Designing a minibinder against asparagine synthetase B

The binder covers a surface made almost entirely of loops on asparagine synthetase B from Flavobacteriia, where charged side chains lie among aromatic and aliphatic ones.

The target sequence, which may be one domain of the protein: MKKSLLLVAIMLLGSLSTITAQKFAGLQKSPTDITYAKADRNAAPAIKVVYSRPQKKGRKVFGELVKFDKVWRTGADEATEIKFFKDVKMGDKTVKAGTYSLFTIPGEKEWTIILSSTLDVWGAYTYDESKDVARIKVPAASGDALEVFSIAFKKVDKGYHMVMGWDTARVEVPFYL

The starting binder, 63 residues long: SEMRKEFARLLAKGNLTEEEAVAFIKKWSEKEGWYGPEFRRILKKIIKILGWSPVSDNFDDDD

Nothing here is measured: the structures are predictions, and every judgment about binding is drawn from them. Each mutant is compared with the parent, meaning the best design so far. Replacements are always in the binder, and target residues are identified as such.

1. P54D changes a binder loop proline that only grazes target R59 and L65. The replacement is predicted to be beneficial, and this mutant becomes the parent. D54 forms a salt bridge with target R73, hydrogen-bonds to target Y125 and rests against target W122. The likely gain is that a nearly idle position now offers a carboxylate to both a positive charge and a hydroxyl.

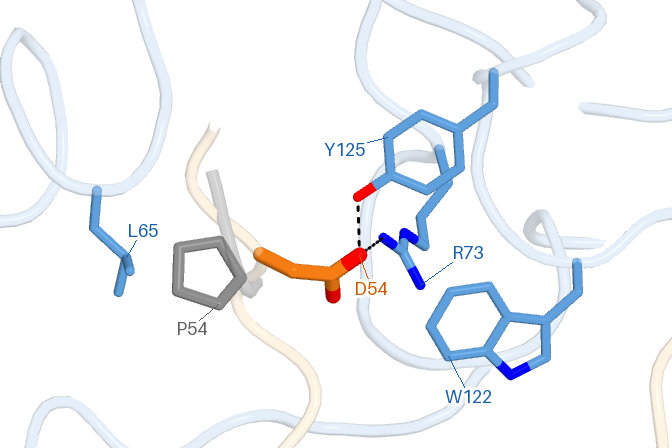
P54D beside target L65, R73, W122 and Y125, with the old side chain gray, the new one orange and target residues blue. The close-ups each come from a single predicted structure, whose polar contacts are dashed; some don't hold up in repeat predictions, and the text doesn't count them.

2. V55P alters the next loop residue, which lies against target P54, L65, A76 and W166. The prediction is beneficial, so the proline is carried forward. It keeps all those contacts except A76, while binder S53 gains a hydrogen bond to the backbone of target E64. Proline restricts its own backbone and may hold the loop in a shape suited to this nonpolar patch.

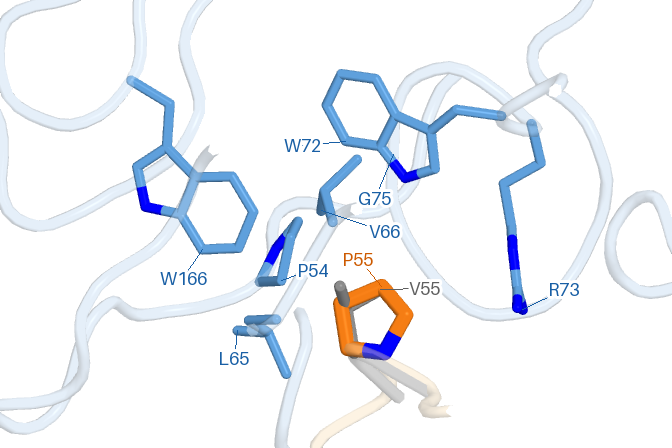
V55P among target P54, L65, V66 and W166.

3. G36N/R40Q/K45I changes one loop position and two in helix 3. Only R40 has a steady partner, target W122. Together the replacements are predicted to be deleterious. Q40 scarcely reaches the tryptophan, N36 and I45 make no lasting contact, and binder S56 loses its hydrogen bonds to target R73 and D77. Losing the arginine may matter, but the three effects cannot be separated.

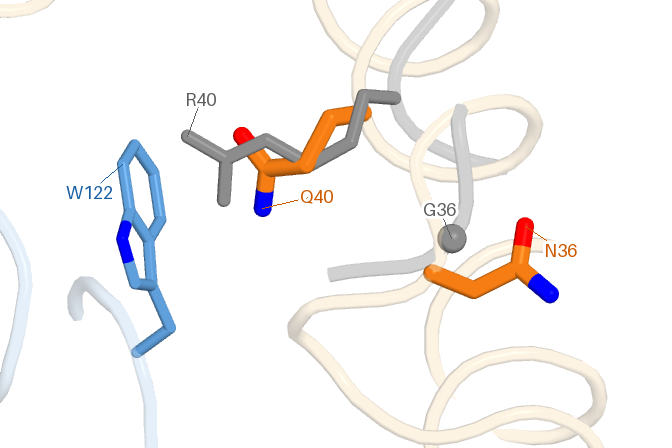
R40Q and G36N, shown with target W122.

4. D54L replaces the aspartate that engages target R73, W122 and Y125. This mutant is predicted to be strongly deleterious. Leucine still touches the tryptophan but can form neither the salt bridge nor the hydrogen bond, which suggests that polar interactions give this position its value.

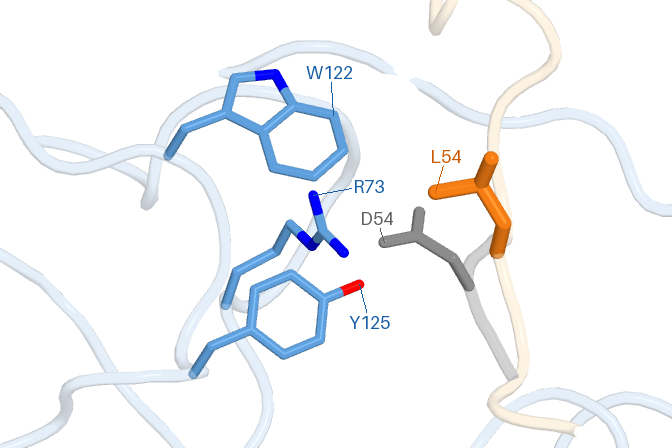
D54L with target R73, W122 and Y125.

5. K26S/S53D/S56Y alters helix 2 and the loop after helix 3. K26 lies against target T126, S53 hydrogen-bonds to the backbone of target E64 and L65, and S56 bonds to target R73 and the backbone of target D77. The predicted effect is strongly deleterious. The binder shifts, with S26 barely in contact, D53 disengaged and Y56 against target P54, L65 and A76. Tyrosine may displace binder P55, which loses part of its packing, though no single replacement can be blamed.

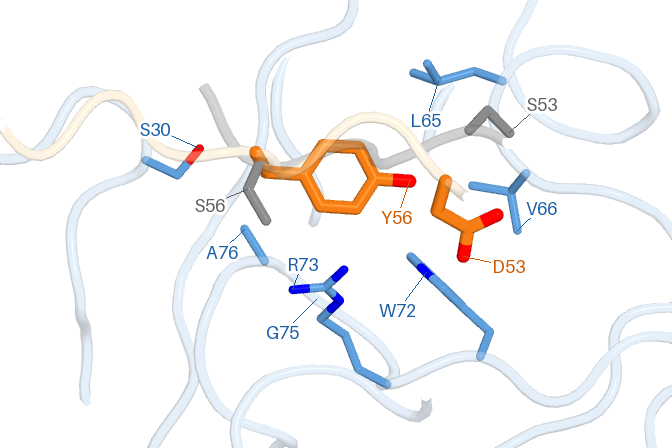
S56Y and S53D near target L65, V66, R73 and A76.

6. I47L exchanges a helix 3 residue resting on target Y125 for its isomer. The change is predicted to be deleterious. L47 keeps that contact, but binder L43 and S56 no longer pack against target W122. The different branching may disturb nearby packing.

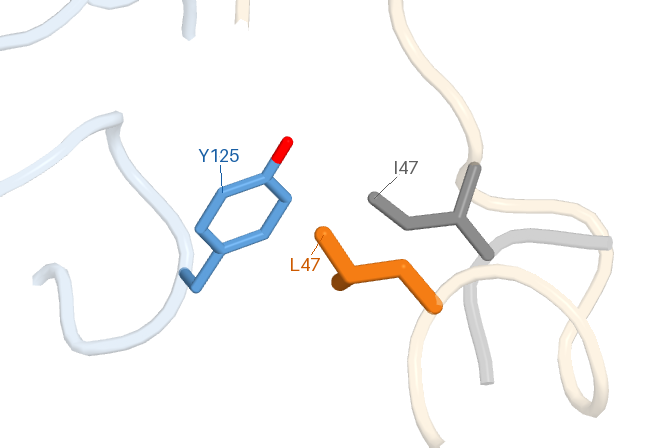
I47L beside target Y125.

7. K26H replaces the helix 2 lysine lying against target T126. The prediction is neutral, and the parent stays. Histidine touches the same threonine, so either side chain seems able to supply this contact.

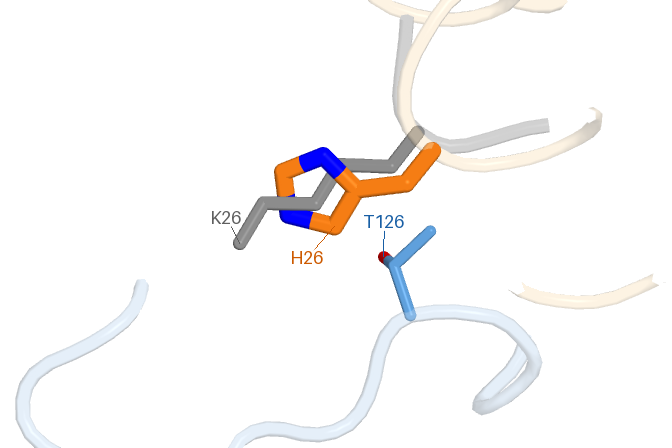
K26H beside target T126.

8. D54R/P55L/S56D rewrites three consecutive loop residues. D54 and S56 both engage target R73, while P55 sits against target P54, L65 and W166. The combination is predicted to be strongly deleterious. R54 hardly touches the target, although L55 adds contacts with target W72 and A76, and D56 takes over the interactions with target R73 and Y125. These new contacts apparently fail to compensate for rearranging the loop, and each replacement's share is unclear.

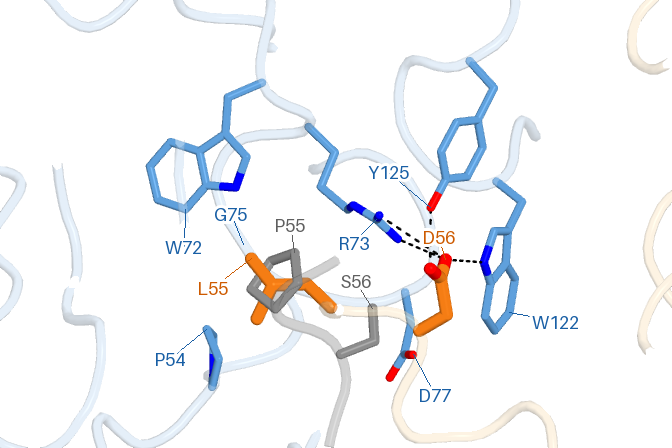
P55L and S56D with target W72, R73, D77, W122 and Y125.

9. S56R puts arginine in place of the serine that bonds to target R73 and nestles against target D77 and W122. A strongly deleterious effect is predicted. The binder cannot be placed reliably, so its new contacts are unknown. A long, positive side chain plausibly fits poorly in a small space beside the target's arginine.

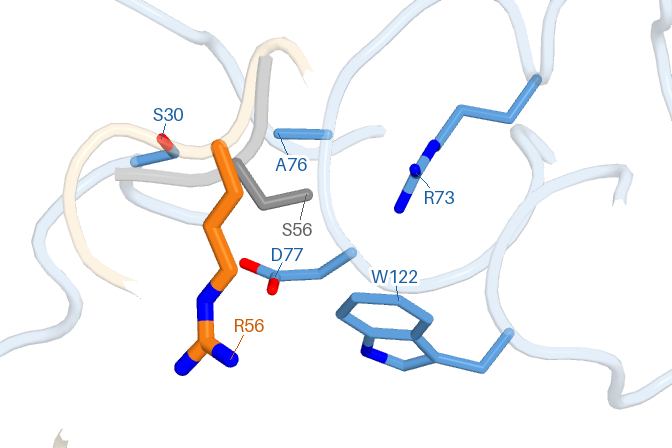
S56R with target R73, D77 and W122.

10. R40V changes only the helix 3 arginine that leans on target W122. It is predicted to be strongly deleterious. Valine has no steady target contact, and binder S56 loses its packing against target D77 and W122. Shorter reach and valine's low helix propensity may both contribute; the lost contacts alone hardly explain so large an effect.

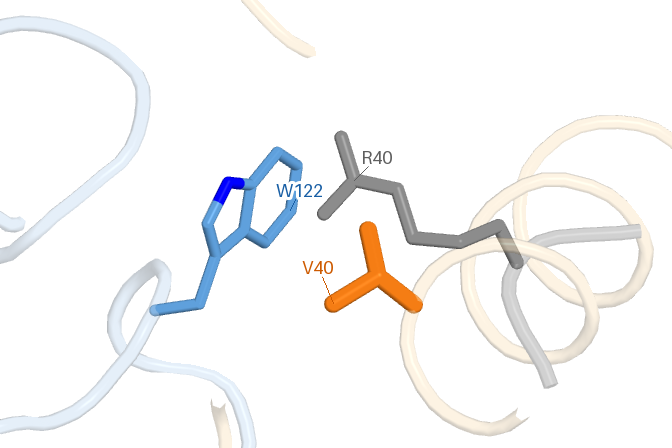
R40V with target W122.

11. K31L/G36N/S56D combines two positions lacking steady contacts, in helix 2 and the following loop, with the serine that bonds to target R73 and D77. The mutant is predicted to be strongly deleterious. L31 and N36 remain uninvolved, D56 pairs with target R59 instead, and binder D54 loses its contacts with target W122 and Y125. The new aspartate is the likeliest cause, though this mutant does not isolate it.

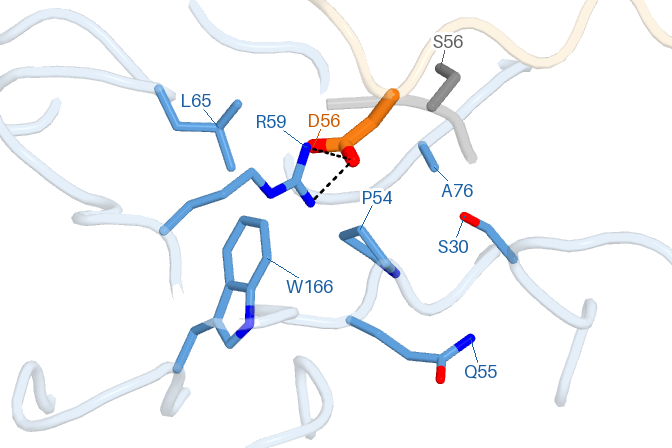
S56D near target P54, R59 and L65.

12. P55L alone replaces the proline seated against target P54, L65 and W166. The prediction is strongly deleterious. Leucine trades target W166 for W72 and A76, and its backbone bonds to target R73 and D77. Meanwhile binder D54 loses its salt bridge, and binder D57 comes close to the like-charged target D77. The loop probably accommodates leucine at its neighbors' expense.

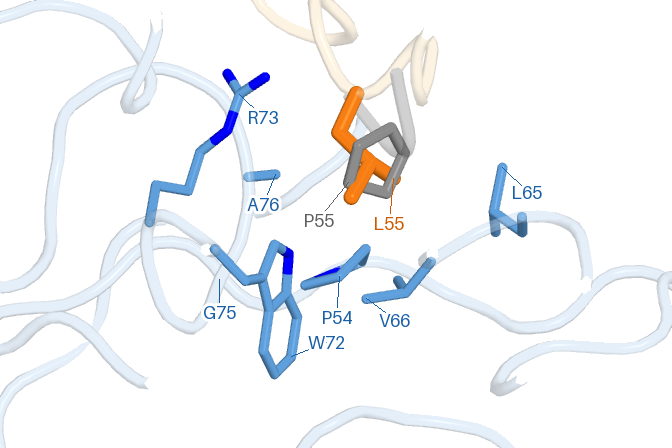
P55L among target P54, L65, W72, R73 and A76.

13. S56D, now by itself, removes the hydroxyl beside target R73 and D77. This replacement is predicted to be strongly deleterious. D56 keeps a hydrogen bond to the backbone of target D77 but brings two negative charges together and no longer bonds to target R73. Aspartate finds different partners in mutants 8, 11 and 13, yet all fare poorly, suggesting that the site suits a small, neutral side chain.

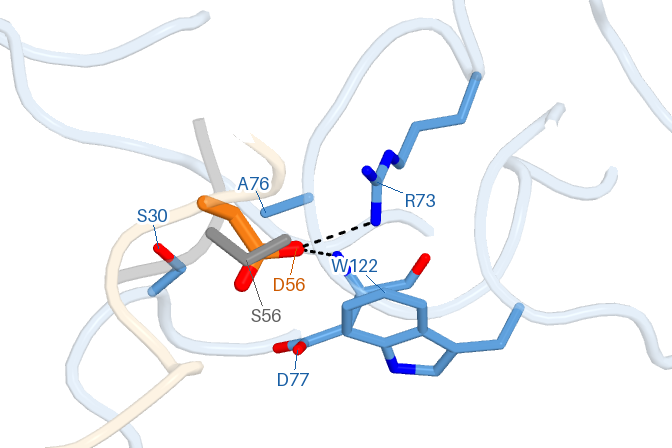
S56D with target R73, A76, D77 and W122.

14. I25D/W34M/D57L changes three separate regions. I25 in helix 2 touches target Y125, and loop residue W34 touches target W122 and T126. D57 in helix 4 forms salt bridges with target K57 and R59 and hydrogen bonds with target S30 and Q55. The set is predicted to be strongly deleterious, and no dependable binding arrangement emerges. Removing nonpolar packing and a charged anchor together probably costs too much, but the individual contributions are unknown.

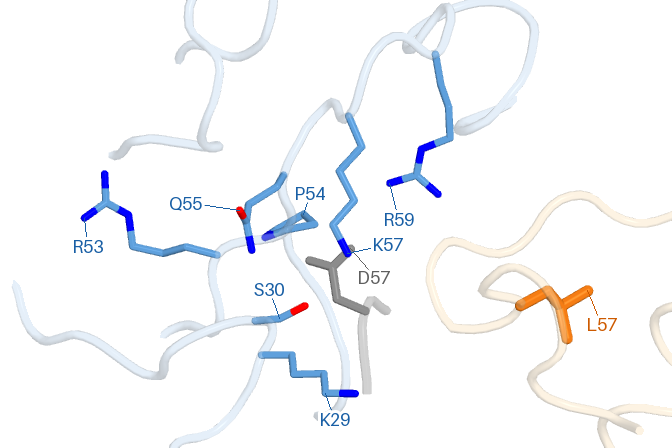
D57L, laid onto the parent's pose, with target K29, S30, Q55, K57 and R59.

15. I25V trims one carbon from the isoleucine touching target Y125. The predicted result is deleterious. Valine contacts target T126 instead, and binder D54 loses its hydrogen bond to target Y125. Isoleucine may help seat the binder against that tyrosine.

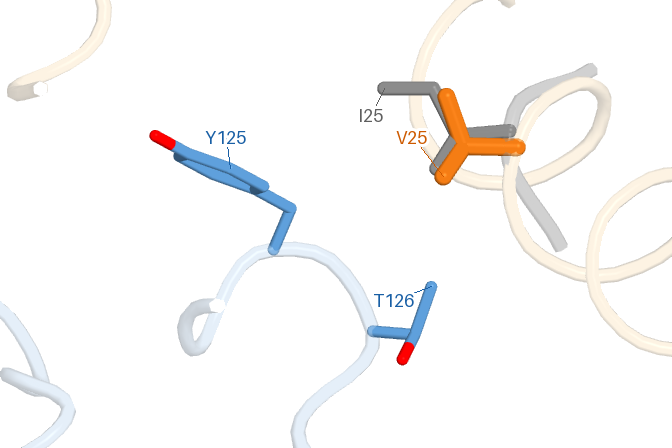
I25V beside target Y125 and T126.

16. I25S puts a small polar residue at the same contact with target Y125. Here the prediction is strongly deleterious. Serine leaves the tyrosine and only brushes target T126. Read alongside valine, this suggests that the cost grows as nonpolar bulk is removed.

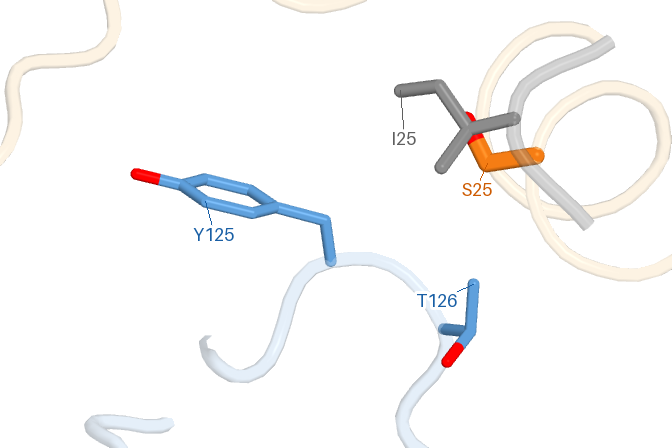
I25S beside target Y125 and T126.

17. R9E/G36N/D60E alters helix 1, a loop and helix 4. Of the old residues, only D60 has a steady contact, a salt bridge with target R59. The combination is predicted to be beneficial, and all three replacements enter the parent. E60 pairs with target K57, binder Y35 gains a hydrogen bond to target W122, and E9 and N36 have no steady partners. Glutamate's longer reach may suit this basic patch, but no one replacement can take the credit.

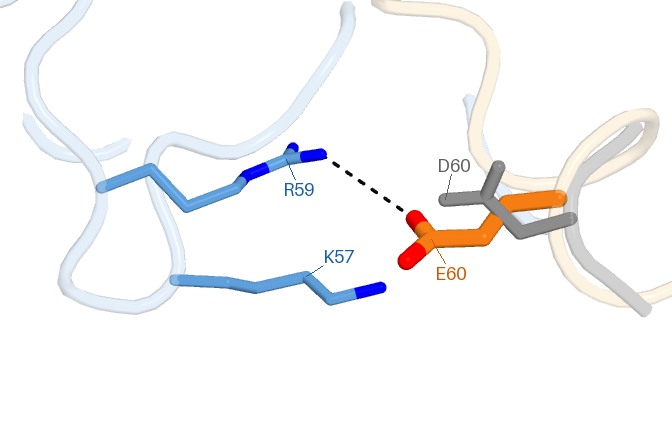
D60E with target K57 and R59.

18. R40L/P55L/F59I replaces an arginine that now only skims target W122, the proline against target P54, L65, V66 and W166, and a helix 4 phenylalanine on target W122. The outcome is predicted to be strongly deleterious. L40 and I59 both contact the tryptophan, while L55 rearranges much as in mutant 12. That earlier result suggests P55L could account for the loss, leaving the other two effects unresolved.

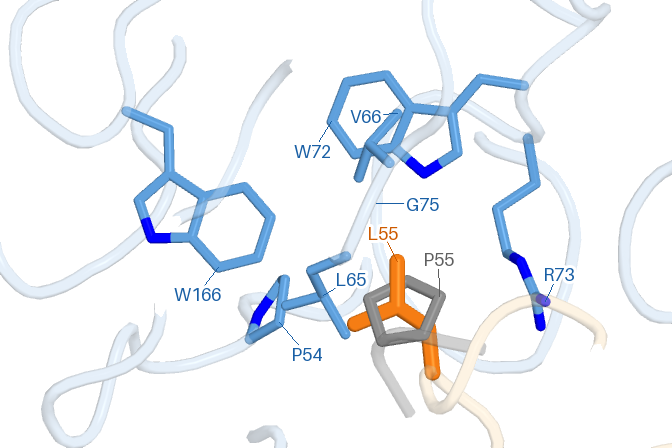
P55L among target P54, L65, V66, W72 and W166.

The best design is mutant 17, which carries R9E/G36N/P54D/V55P/D60E relative to the start. It is predicted to be far better than the starting binder, and its interface is modelled with confidence.

Its sequence: SEMRKEFAELLAKGNLTEEEAVAFIKKWSEKEGWYNPEFRRILKKIIKILGWSDPSDNFEDDD

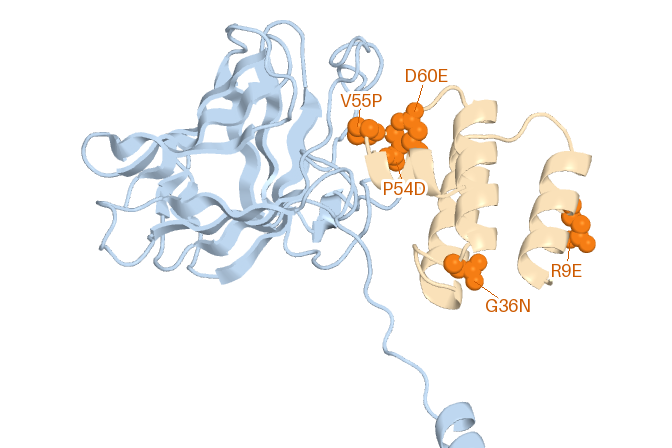
The final complex, with the target pale blue, the binder pale orange and side chains that differ from the start as orange spheres.

For this target, the predictions favor a closely fitted loop at binder positions 53 to 56. Serine at 53 bonds to the target backbone, aspartate at 54 engages target R73 and Y125, proline at 55 fits the nonpolar patch around target L65 and W166, and a small, neutral serine at 56 sits beside target R73 and D77.

Around this loop, they favor nonpolar cover for target Y125 and W122, with isoleucine at binder positions 25 and 47 and arginine retained at 40. Binder W34, Y35, W52 and F59 add aromatic contacts, acidic side chains at 57 and 60 meet the basic patch of target K57 and R59, and binder N58 bonds to target K29 and D77, although none of these positions is tested alone. Position 26 accepts lysine or histidine. The predictions argue against leucine at 47, 54 or 55, a charge of either sign at 56, a smaller side chain at 25 and valine at 40, even where the replacement makes new contacts of its own.